# Mutations in a minibinder against a bacterial response regulator

A leucine on a β-strand marked the heart of the binding site, where the binder's first helix and its strand met the target together. The target was a response regulator from the Terrabacteria group, possibly one domain of it, and the binder had 65 residues.

Target sequence: MSDVDGERPVTSVRVLLAEDQGMMRGALALLLNLEEDMEVVAQVPAGDQIVAAALDARPDIALLDIELPGRSGLDAAADLREQLPSCKVLIVTTFGRPGYLRRAMEAGASGFLV

Starting binder: PSPYERRVLRAIFRIMAIILRFFAELAEEDGGSVEFEFYFNSEDEELVRTLEAAAQRAKEALKNQ

In silico complex, binder last:
Amino acid sequence: MSDVDGERPVTSVRVLLAEDQGMMRGALALLLNLEEDMEVVAQVPAGDQIVAAALDARPDIALLDIELPGRSGLDAAADLREQLPSCKVLIVTTFGRPGYLRRAMEAGASGFLV
Amino acid sequence: PSPYERRVLRAIFRIMAIILRFFAELAEEDGGSVEFEFYFNSEDEELVRTLEAAAQRAKEALKNQ
Repeated sequence: MSDVDGERPVTSVRVLLAEDQGMMRGALALLLNLEEDMEVVAQVPAGDQIVAAALDARPDIALLDIELPGRSGLDAAADLREQLPSCKVLIVTTFGRPGYLRRAMEAGASGFLV
Repeated sequence: PSPYERRVLRAIFRIMAIILRFFAELAEEDGGSVEFEFYFNSEDEELVRTLEAAAQRAKEALKNQ
């Protein structure tokens, strides 16, 4: 009867999403928000907006595309490691290039998906 | 390993699985294919092994579909 809202003791995992393609960004946000234990708390279309959005929203996970306007997701991951080390980074890209994995690991990314 | 860190790492795997399934289904409808590589970075080596094994199993399942 009053089970419309899930009364769970587990706090939702808070996600920041950085993707410059608006349709893809919206689709990913919807898919992630369908999960009861996850919430997309910030969305940015450009890499130079990532750190400011993360410091404001303080997400648990930053899901970053590599090729973003302004600043690459790899550079932003390195910035987050220095400025918000509690935030774990997951790198996702549709185009793998030589060296992306090594650069992602050097930036401290927790995951890398090609 | 902290309970918070374990929860976050499991969430990362779940996010990867959601993305993988989404693109695999789109590729199947269009007759295309997608390539995925999973990498995890954590000081909890047992958790990393568990997640890597699960990711490898999921990758093989999509390949055999």

That leucine, target Leu113, adjoined a hydrophobic surface that included Ile61, Leu63 and Leu90 and was bordered by charged residues. All structures were modelled, so every effect on binding was a prediction rather than a measurement. Mutations were made only in the binder, each time on the best design so far, called the template.

## Design 1

Mutating glutamate 5 to aspartate and alanine 54 to arginine improved predicted binding, giving a new template. Glu5 had made no lasting target contact, whereas the shorter Asp5 formed a salt bridge from the first helix to target Lys88. Position 54, on the second helix, stayed out of the interface, making the bridge the likelier cause.

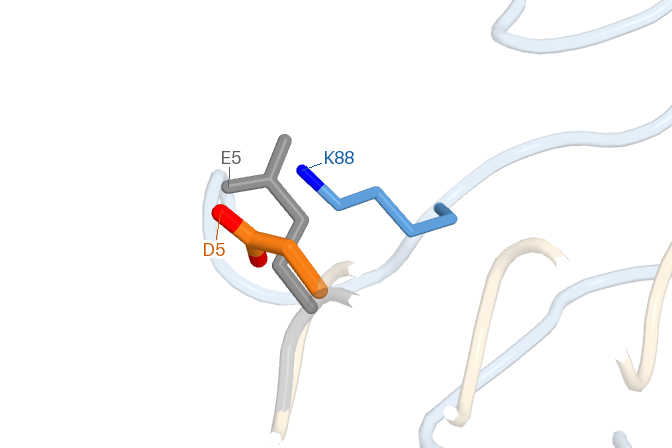
Glutamate 5 to aspartate beside target Lys88, with the old side chain gray, the new one orange and the target blue. Each close-up shows one of several predicted models, with close polar atoms joined by dashes; some don't hold up in repeat predictions, and the text doesn't count them.

## Design 2

With methionine 16 changed to phenylalanine and tyrosine 39 to tryptophan, the design came out behind in the prediction and was dropped. Phe16 still met target Leu90 and Leu113 but exchanged Phe112 for Gly111. On the binder's strand, Trp39 additionally reached target Met105, Ala109 and Gly111. Despite this broader contact, the larger rings may have fitted less comfortably.

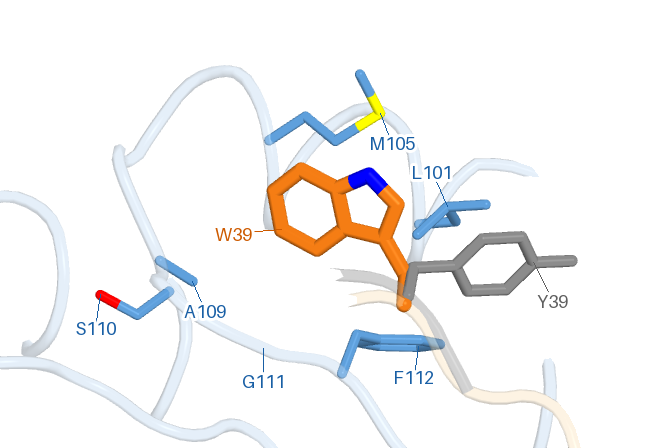
Tyrosine 39 to tryptophan, with target Leu101, Met105 and Ala109 through Phe112.

## Design 3

Changing isoleucine 19 to valine and phenylalanine 22 to tyrosine left predicted binding essentially unchanged, and the template stood. The smaller Val19 lost target Leu63 but kept Leu113. Tyr22 covered the same helical target residues as phenylalanine (Met24, Ala27, Leu28 and Leu31), its hydroxyl finding no new partner.

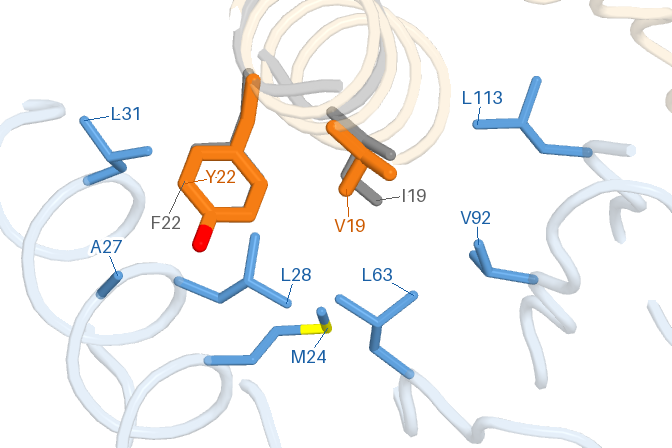
Isoleucine 19 to valine and phenylalanine 22 to tyrosine, near target Met24, Leu31, Leu63 and Leu113.

## Design 4

Valine 8 to leucine, with phenylalanine 23 to arginine, came out ahead in the prediction, and both were kept. The longer Leu8 added target Val13 and Asp60 to its contacts with Ile61 and Lys88. Arg23 traded the ring's contacts with target Met24 and Thr94 for a hydrogen bond to the Thr93 backbone. Either change could have supplied the gain.

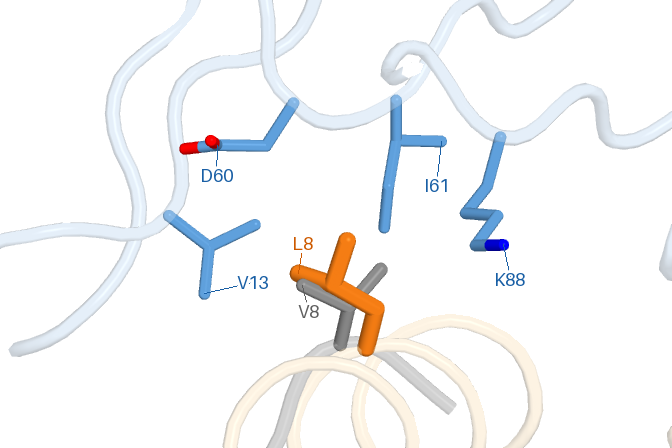
Valine 8 to leucine among target Val13, Asp60, Ile61 and Lys88.

## Design 5

Mutating isoleucine 15 to lysine and isoleucine 19 to histidine greatly reduced predicted binding, and neither was kept. In the template, Ile15 nestled among target Leu32, Met38, Ile61, Leu63 and Leu90, while Ile19 met target Leu63 and Leu113. The mutant could not be placed reliably on the target, plausibly because burying charged or polar groups in this hydrophobic patch was too costly.

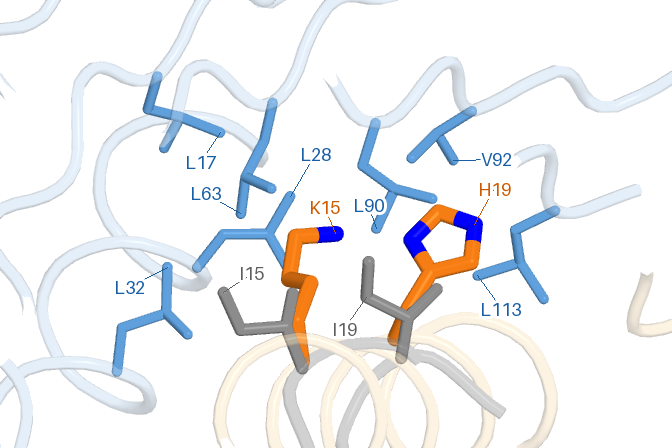
Isoleucine 15 to lysine and isoleucine 19 to histidine, with target Leu32, Leu63, Leu90 and Leu113.

## Design 6

The combination of leucine 20 to isoleucine, tyrosine 39 to leucine and asparagine 41 to tyrosine reduced predicted binding and was set aside. Positions 20 and 39 kept their partners. In the binder's loop, Tyr41 preserved the backbone pairing with target Ser110 but lost asparagine's hydrogen bond to the target Ala109 backbone, suggesting that a small amide suited this spot.

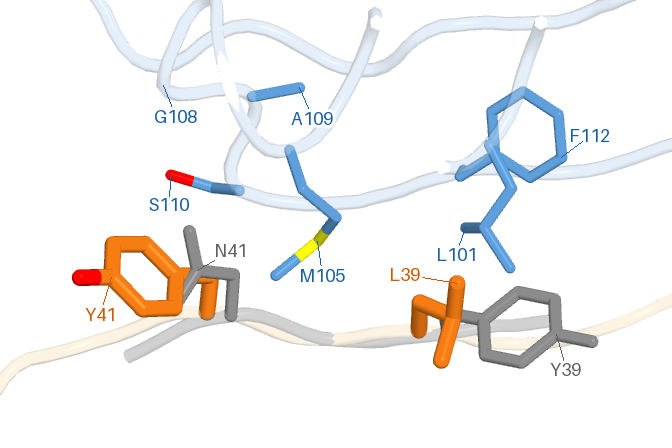
Tyrosine 39 to leucine and asparagine 41 to tyrosine, near target Leu101, Met105, Ala109, Ser110 and Phe112.

## Design 7

Leucine 20 to isoleucine, phenylalanine 22 to tryptophan and phenylalanine 40 to methionine together came out behind in the prediction, leaving the template in place. Trp22 added target Leu28, while positions 20 and 40 kept their neighbours. Binder Met16 lost target Phe112, and binder Ile19 switched from target Leu63 to Leu28, so the helix may have settled less favorably.

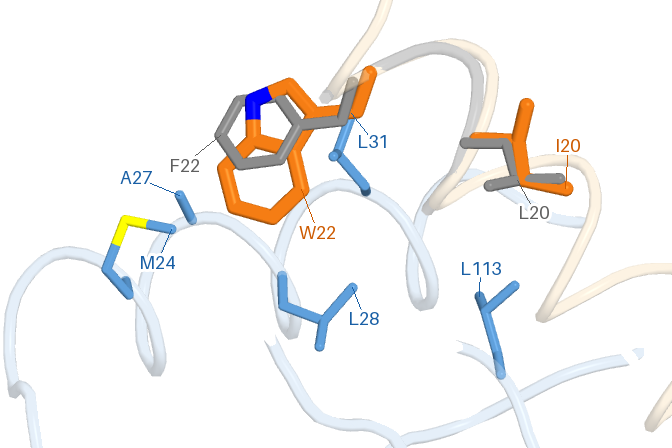
Phenylalanine 22 to tryptophan and leucine 20 to isoleucine, with target Met24, Leu28, Leu31 and Leu113.

## Design 8

After mutation of tyrosine 4 to arginine and isoleucine 19 to valine, predicted binding was improved, and this design became the template. Arg4 replaced a hydrogen bond to target Asp60 with a salt bridge and also bonded to the target Ser86 backbone. Val19 again lost target Leu63. Since valine had brought no evident gain in design 3, the charge pair seemed the likelier contributor.

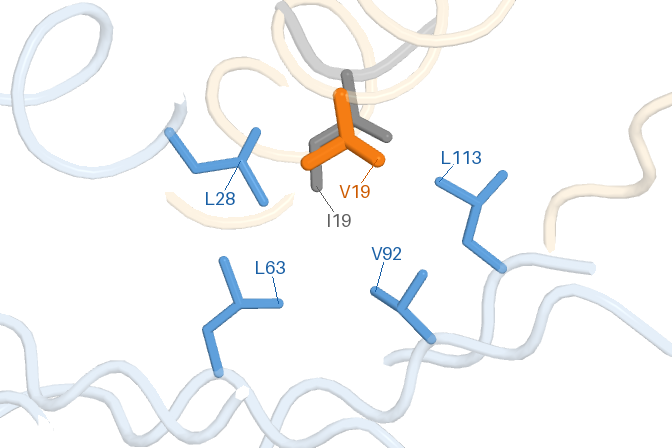
Isoleucine 19 to valine amid target Leu28, Leu63, Val92 and Leu113.

## Design 9

Phenylalanine 22 to glutamine, phenylalanine 38 to methionine and tyrosine 39 to histidine jointly improved predicted binding and were carried forward. Gln22 retained only target Leu31, and Met38 merely grazed target Phe112 and Leu113. His39 preserved contact with target Leu101 and the backbone pairing with Phe112. Although binder Val19 gained target Leu28, the generally sparser contacts did not explain the result.

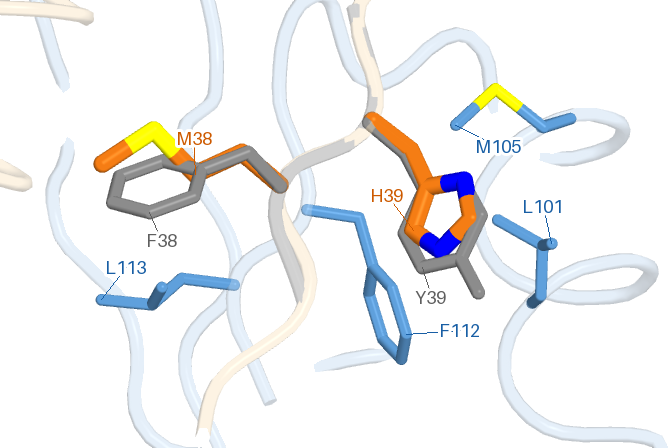
Tyrosine 39 to histidine and phenylalanine 38 to methionine, beside target Leu101, Met105, Phe112 and Leu113.

## Design 10

Changing methionine 16 to glutamate and leucine 20 to phenylalanine put the design far behind in the prediction, and it was discarded. Glu16 hydrogen-bonded to the target Phe112 backbone but lay against Leu90 and Leu113, where removing water from a carboxylate probably cost more than the bond repaid. Phe20 kept little of leucine's contact with target Leu113.

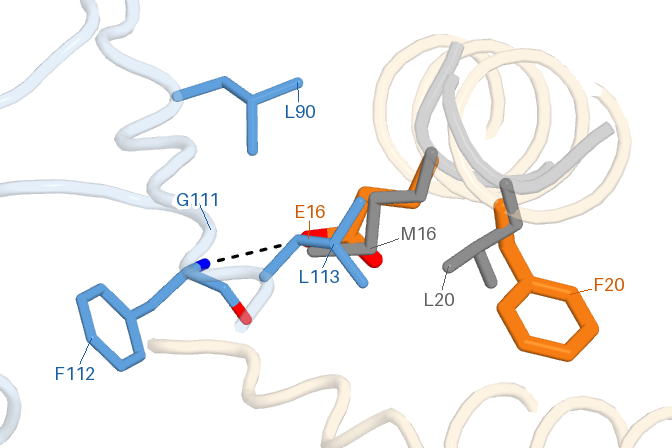
Methionine 16 to glutamate and leucine 20 to phenylalanine, with target Leu90 and Gly111 through Leu113.

## Design 11

Arginine 7 to histidine, paired with phenylalanine 40 to tyrosine, sharply reduced predicted binding, so the template was retained. His7 rested against target Val13 but lacked arginine's hydrogen bond to the target Thr11 backbone. Either ring at position 40 only brushed the target, so any harm there may have arisen within the binder's own fold.

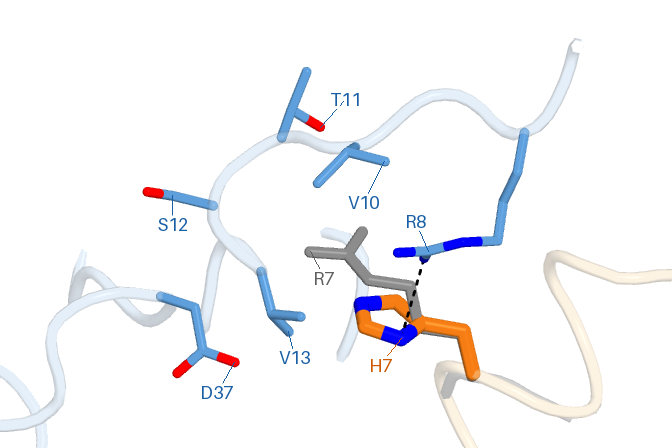
Arginine 7 to histidine near target Thr11, Ser12, Val13 and Asp37.

## Design 12

A design combining isoleucine 15 to threonine, valine 19 to tryptophan and arginine 23 to histidine came out behind in the prediction and was not kept. The smaller, polar Thr15 lost target Met38 and Ile61 while gaining Leu63, and His23 gave up the hydrogen bond to target Thr93. Trp19 spread across target Leu63 and Val92 through Thr94, apparently without compensating.

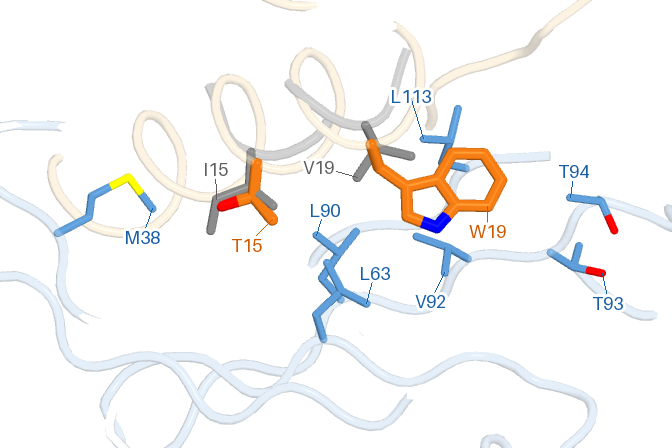
Isoleucine 15 to threonine and valine 19 to tryptophan, among target Met38, Leu63, Leu90, Val92 and Leu113.

## Design 13

With valine 19 mutated to isoleucine and glutamine 22 to asparagine, predicted binding was about the same, and the template stayed. Ile19 added target Leu63 and Val92, while Asn22 touched target Leu31 as glutamine had. As in design 3, either branched hydrophobic residue appeared acceptable at position 19.

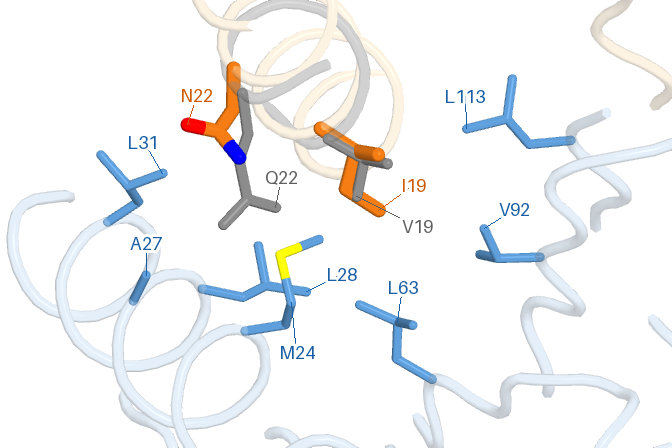
Valine 19 to isoleucine and glutamine 22 to asparagine, with target Leu28, Leu31, Leu63, Val92 and Leu113.

## Design 14

Methionine 16 to leucine and histidine 39 to leucine greatly reduced predicted binding and were rejected. Both side chains lost contact with target Phe112, although the backbone pairing survived, and Leu16 also lost target Gly111. Hydrophobicity alone seemed insufficient, perhaps because methionine's unbranched chain reached the target strand more easily.

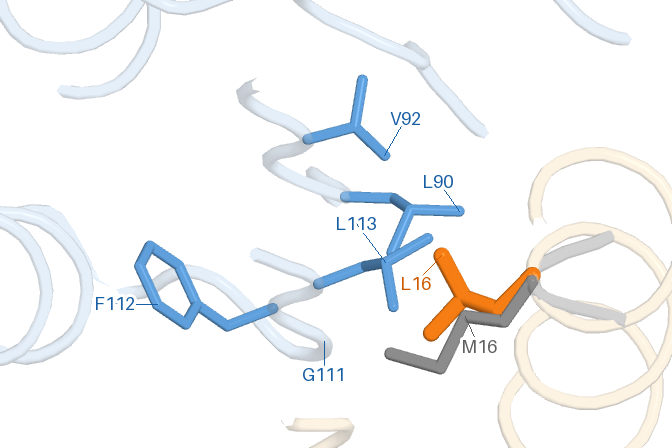
Methionine 16 to leucine beside target Leu90, Val92 and Gly111 through Leu113.

## Design 15

Mutating aspartate 5 to glutamine, arginine 14 to histidine and arginine 23 to serine left the design far behind in the prediction, and none was adopted. Gln5 lost the salt bridge to target Lys88, His14 those to target Glu35 and Asp37, and Ser23 the hydrogen bond to target Thr93. Stripping these polar links probably caused the decline, though their shares could not be separated.

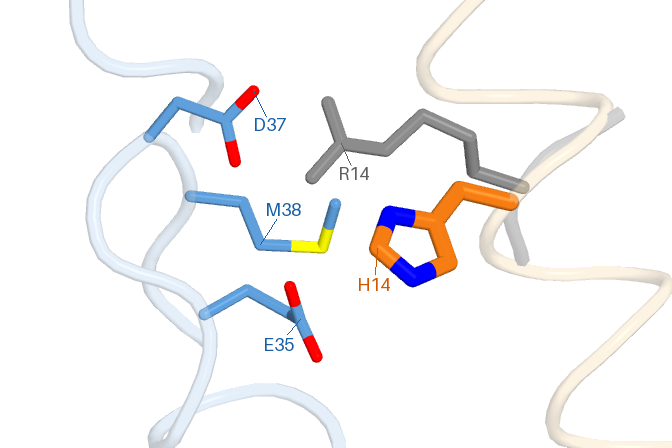
Arginine 14 to histidine with target Glu35, Asp37 and Met38.

## Design 16

When glutamine 22 was changed to phenylalanine and phenylalanine 40 to serine, predicted binding was strongly reduced, and the template held. Phe22 regained target Met24, Ala27 and Leu28. However, binder Met16 lost target Gly111 and Phe112, and binder Asn41 lost its bond to target Ala109. Earlier templates had carried Phe22, so suspicion fell on Ser40, which may have left the binder's strand poorly supported.

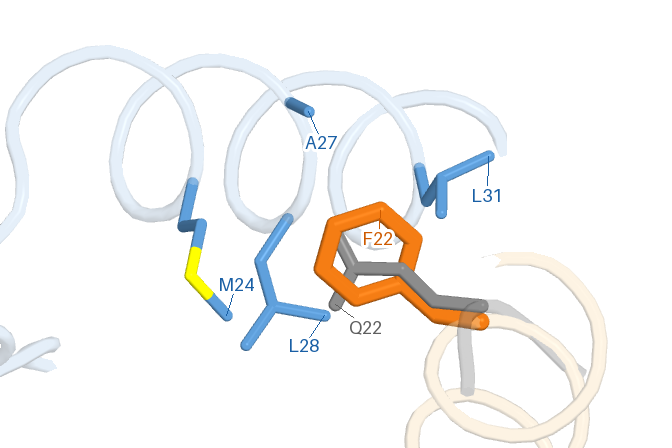
Glutamine 22 to phenylalanine against target Met24, Ala27, Leu28 and Leu31.

## Design 17

Leucine 20 to alanine and phenylalanine 36 to proline came out ahead in the prediction and entered the template. Both positions largely withdrew from target Leu113, so their contacts did not account for the gain. Proline may have stiffened the loop before the binder's strand, and a potentially repulsive approach of binder Arg4 to target Lys88 disappeared, though it had also done so in rejected designs.

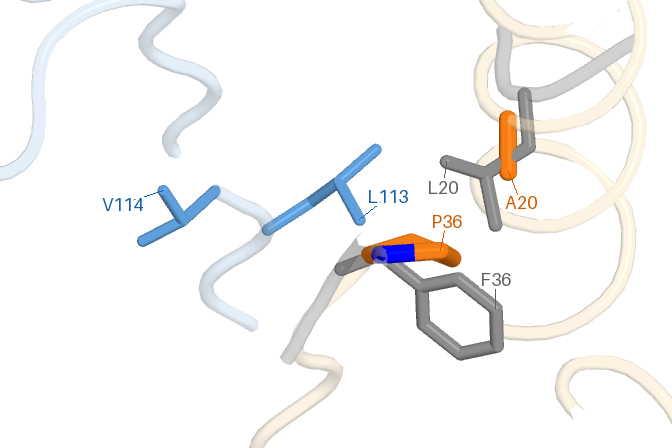
Phenylalanine 36 to proline and leucine 20 to alanine, near target Leu113 and Val114.

## Design 18

Proline 1 to serine, leucine 9 to methionine and glutamine 22 to tyrosine improved predicted binding, and all were kept. Position 1 remained out of contact, while Met9 added target Lys88 alongside Ser110. Tyr22 extended from target Leu31 across Met24, Ala27 and Leu28. The broader packing plausibly helped, but no mutation was tested alone.

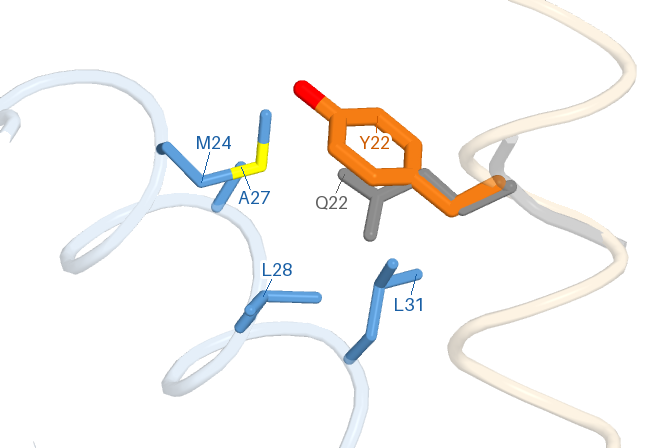
Glutamine 22 to tyrosine with target Met24, Ala27, Leu28 and Leu31.

## The final design and what the predictions favored

Design 18 was the best overall, with a confidently modelled interface and predicted binding greatly improved over the start.

Final binder: SSPRDRRLMRAIFRIMAIVARYRAELAEEDGGSVEPEMHFNSEDEELVRTLEARAQRAKEALKNQ

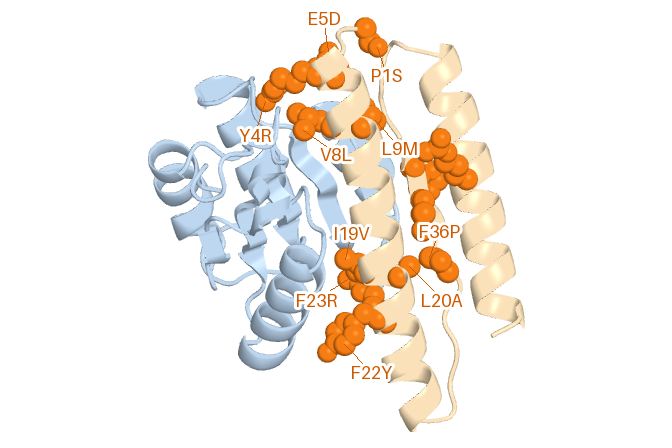
The whole final complex, with the target pale blue, the binder pale orange and side chains that differ from the start as orange spheres.

The predictions favored a helix presenting aliphatic Leu8, Ile12, Ile15, flexible Met16 and valine or isoleucine at 19 to the target's hydrophobic surface. Around it, they favored complementary charges, with binder Arg4, Asp5 and Arg14 facing target Asp60, Lys88 and the Glu35–Asp37 pair, respectively. Binder Arg7, Arg23 and Asn41 hydrogen-bonded to the target's main chain, while the binder backbone at 37, 39 and 41 paired with target Val114, Phe112 and Ser110. Histidine or tyrosine suited binder position 39, and position 22 accepted phenylalanine, tyrosine or an amide.

The predictions argued against polar residues at binder positions 15 and 16, against removing the salt bridges, and against replacing Met16 or Phe40, even though Phe40 scarcely met the target. Because mutations came in groups, these preferences remained inferences. Bulk was no guide: every design that introduced tryptophan gained contacts at that position yet fell behind in the prediction.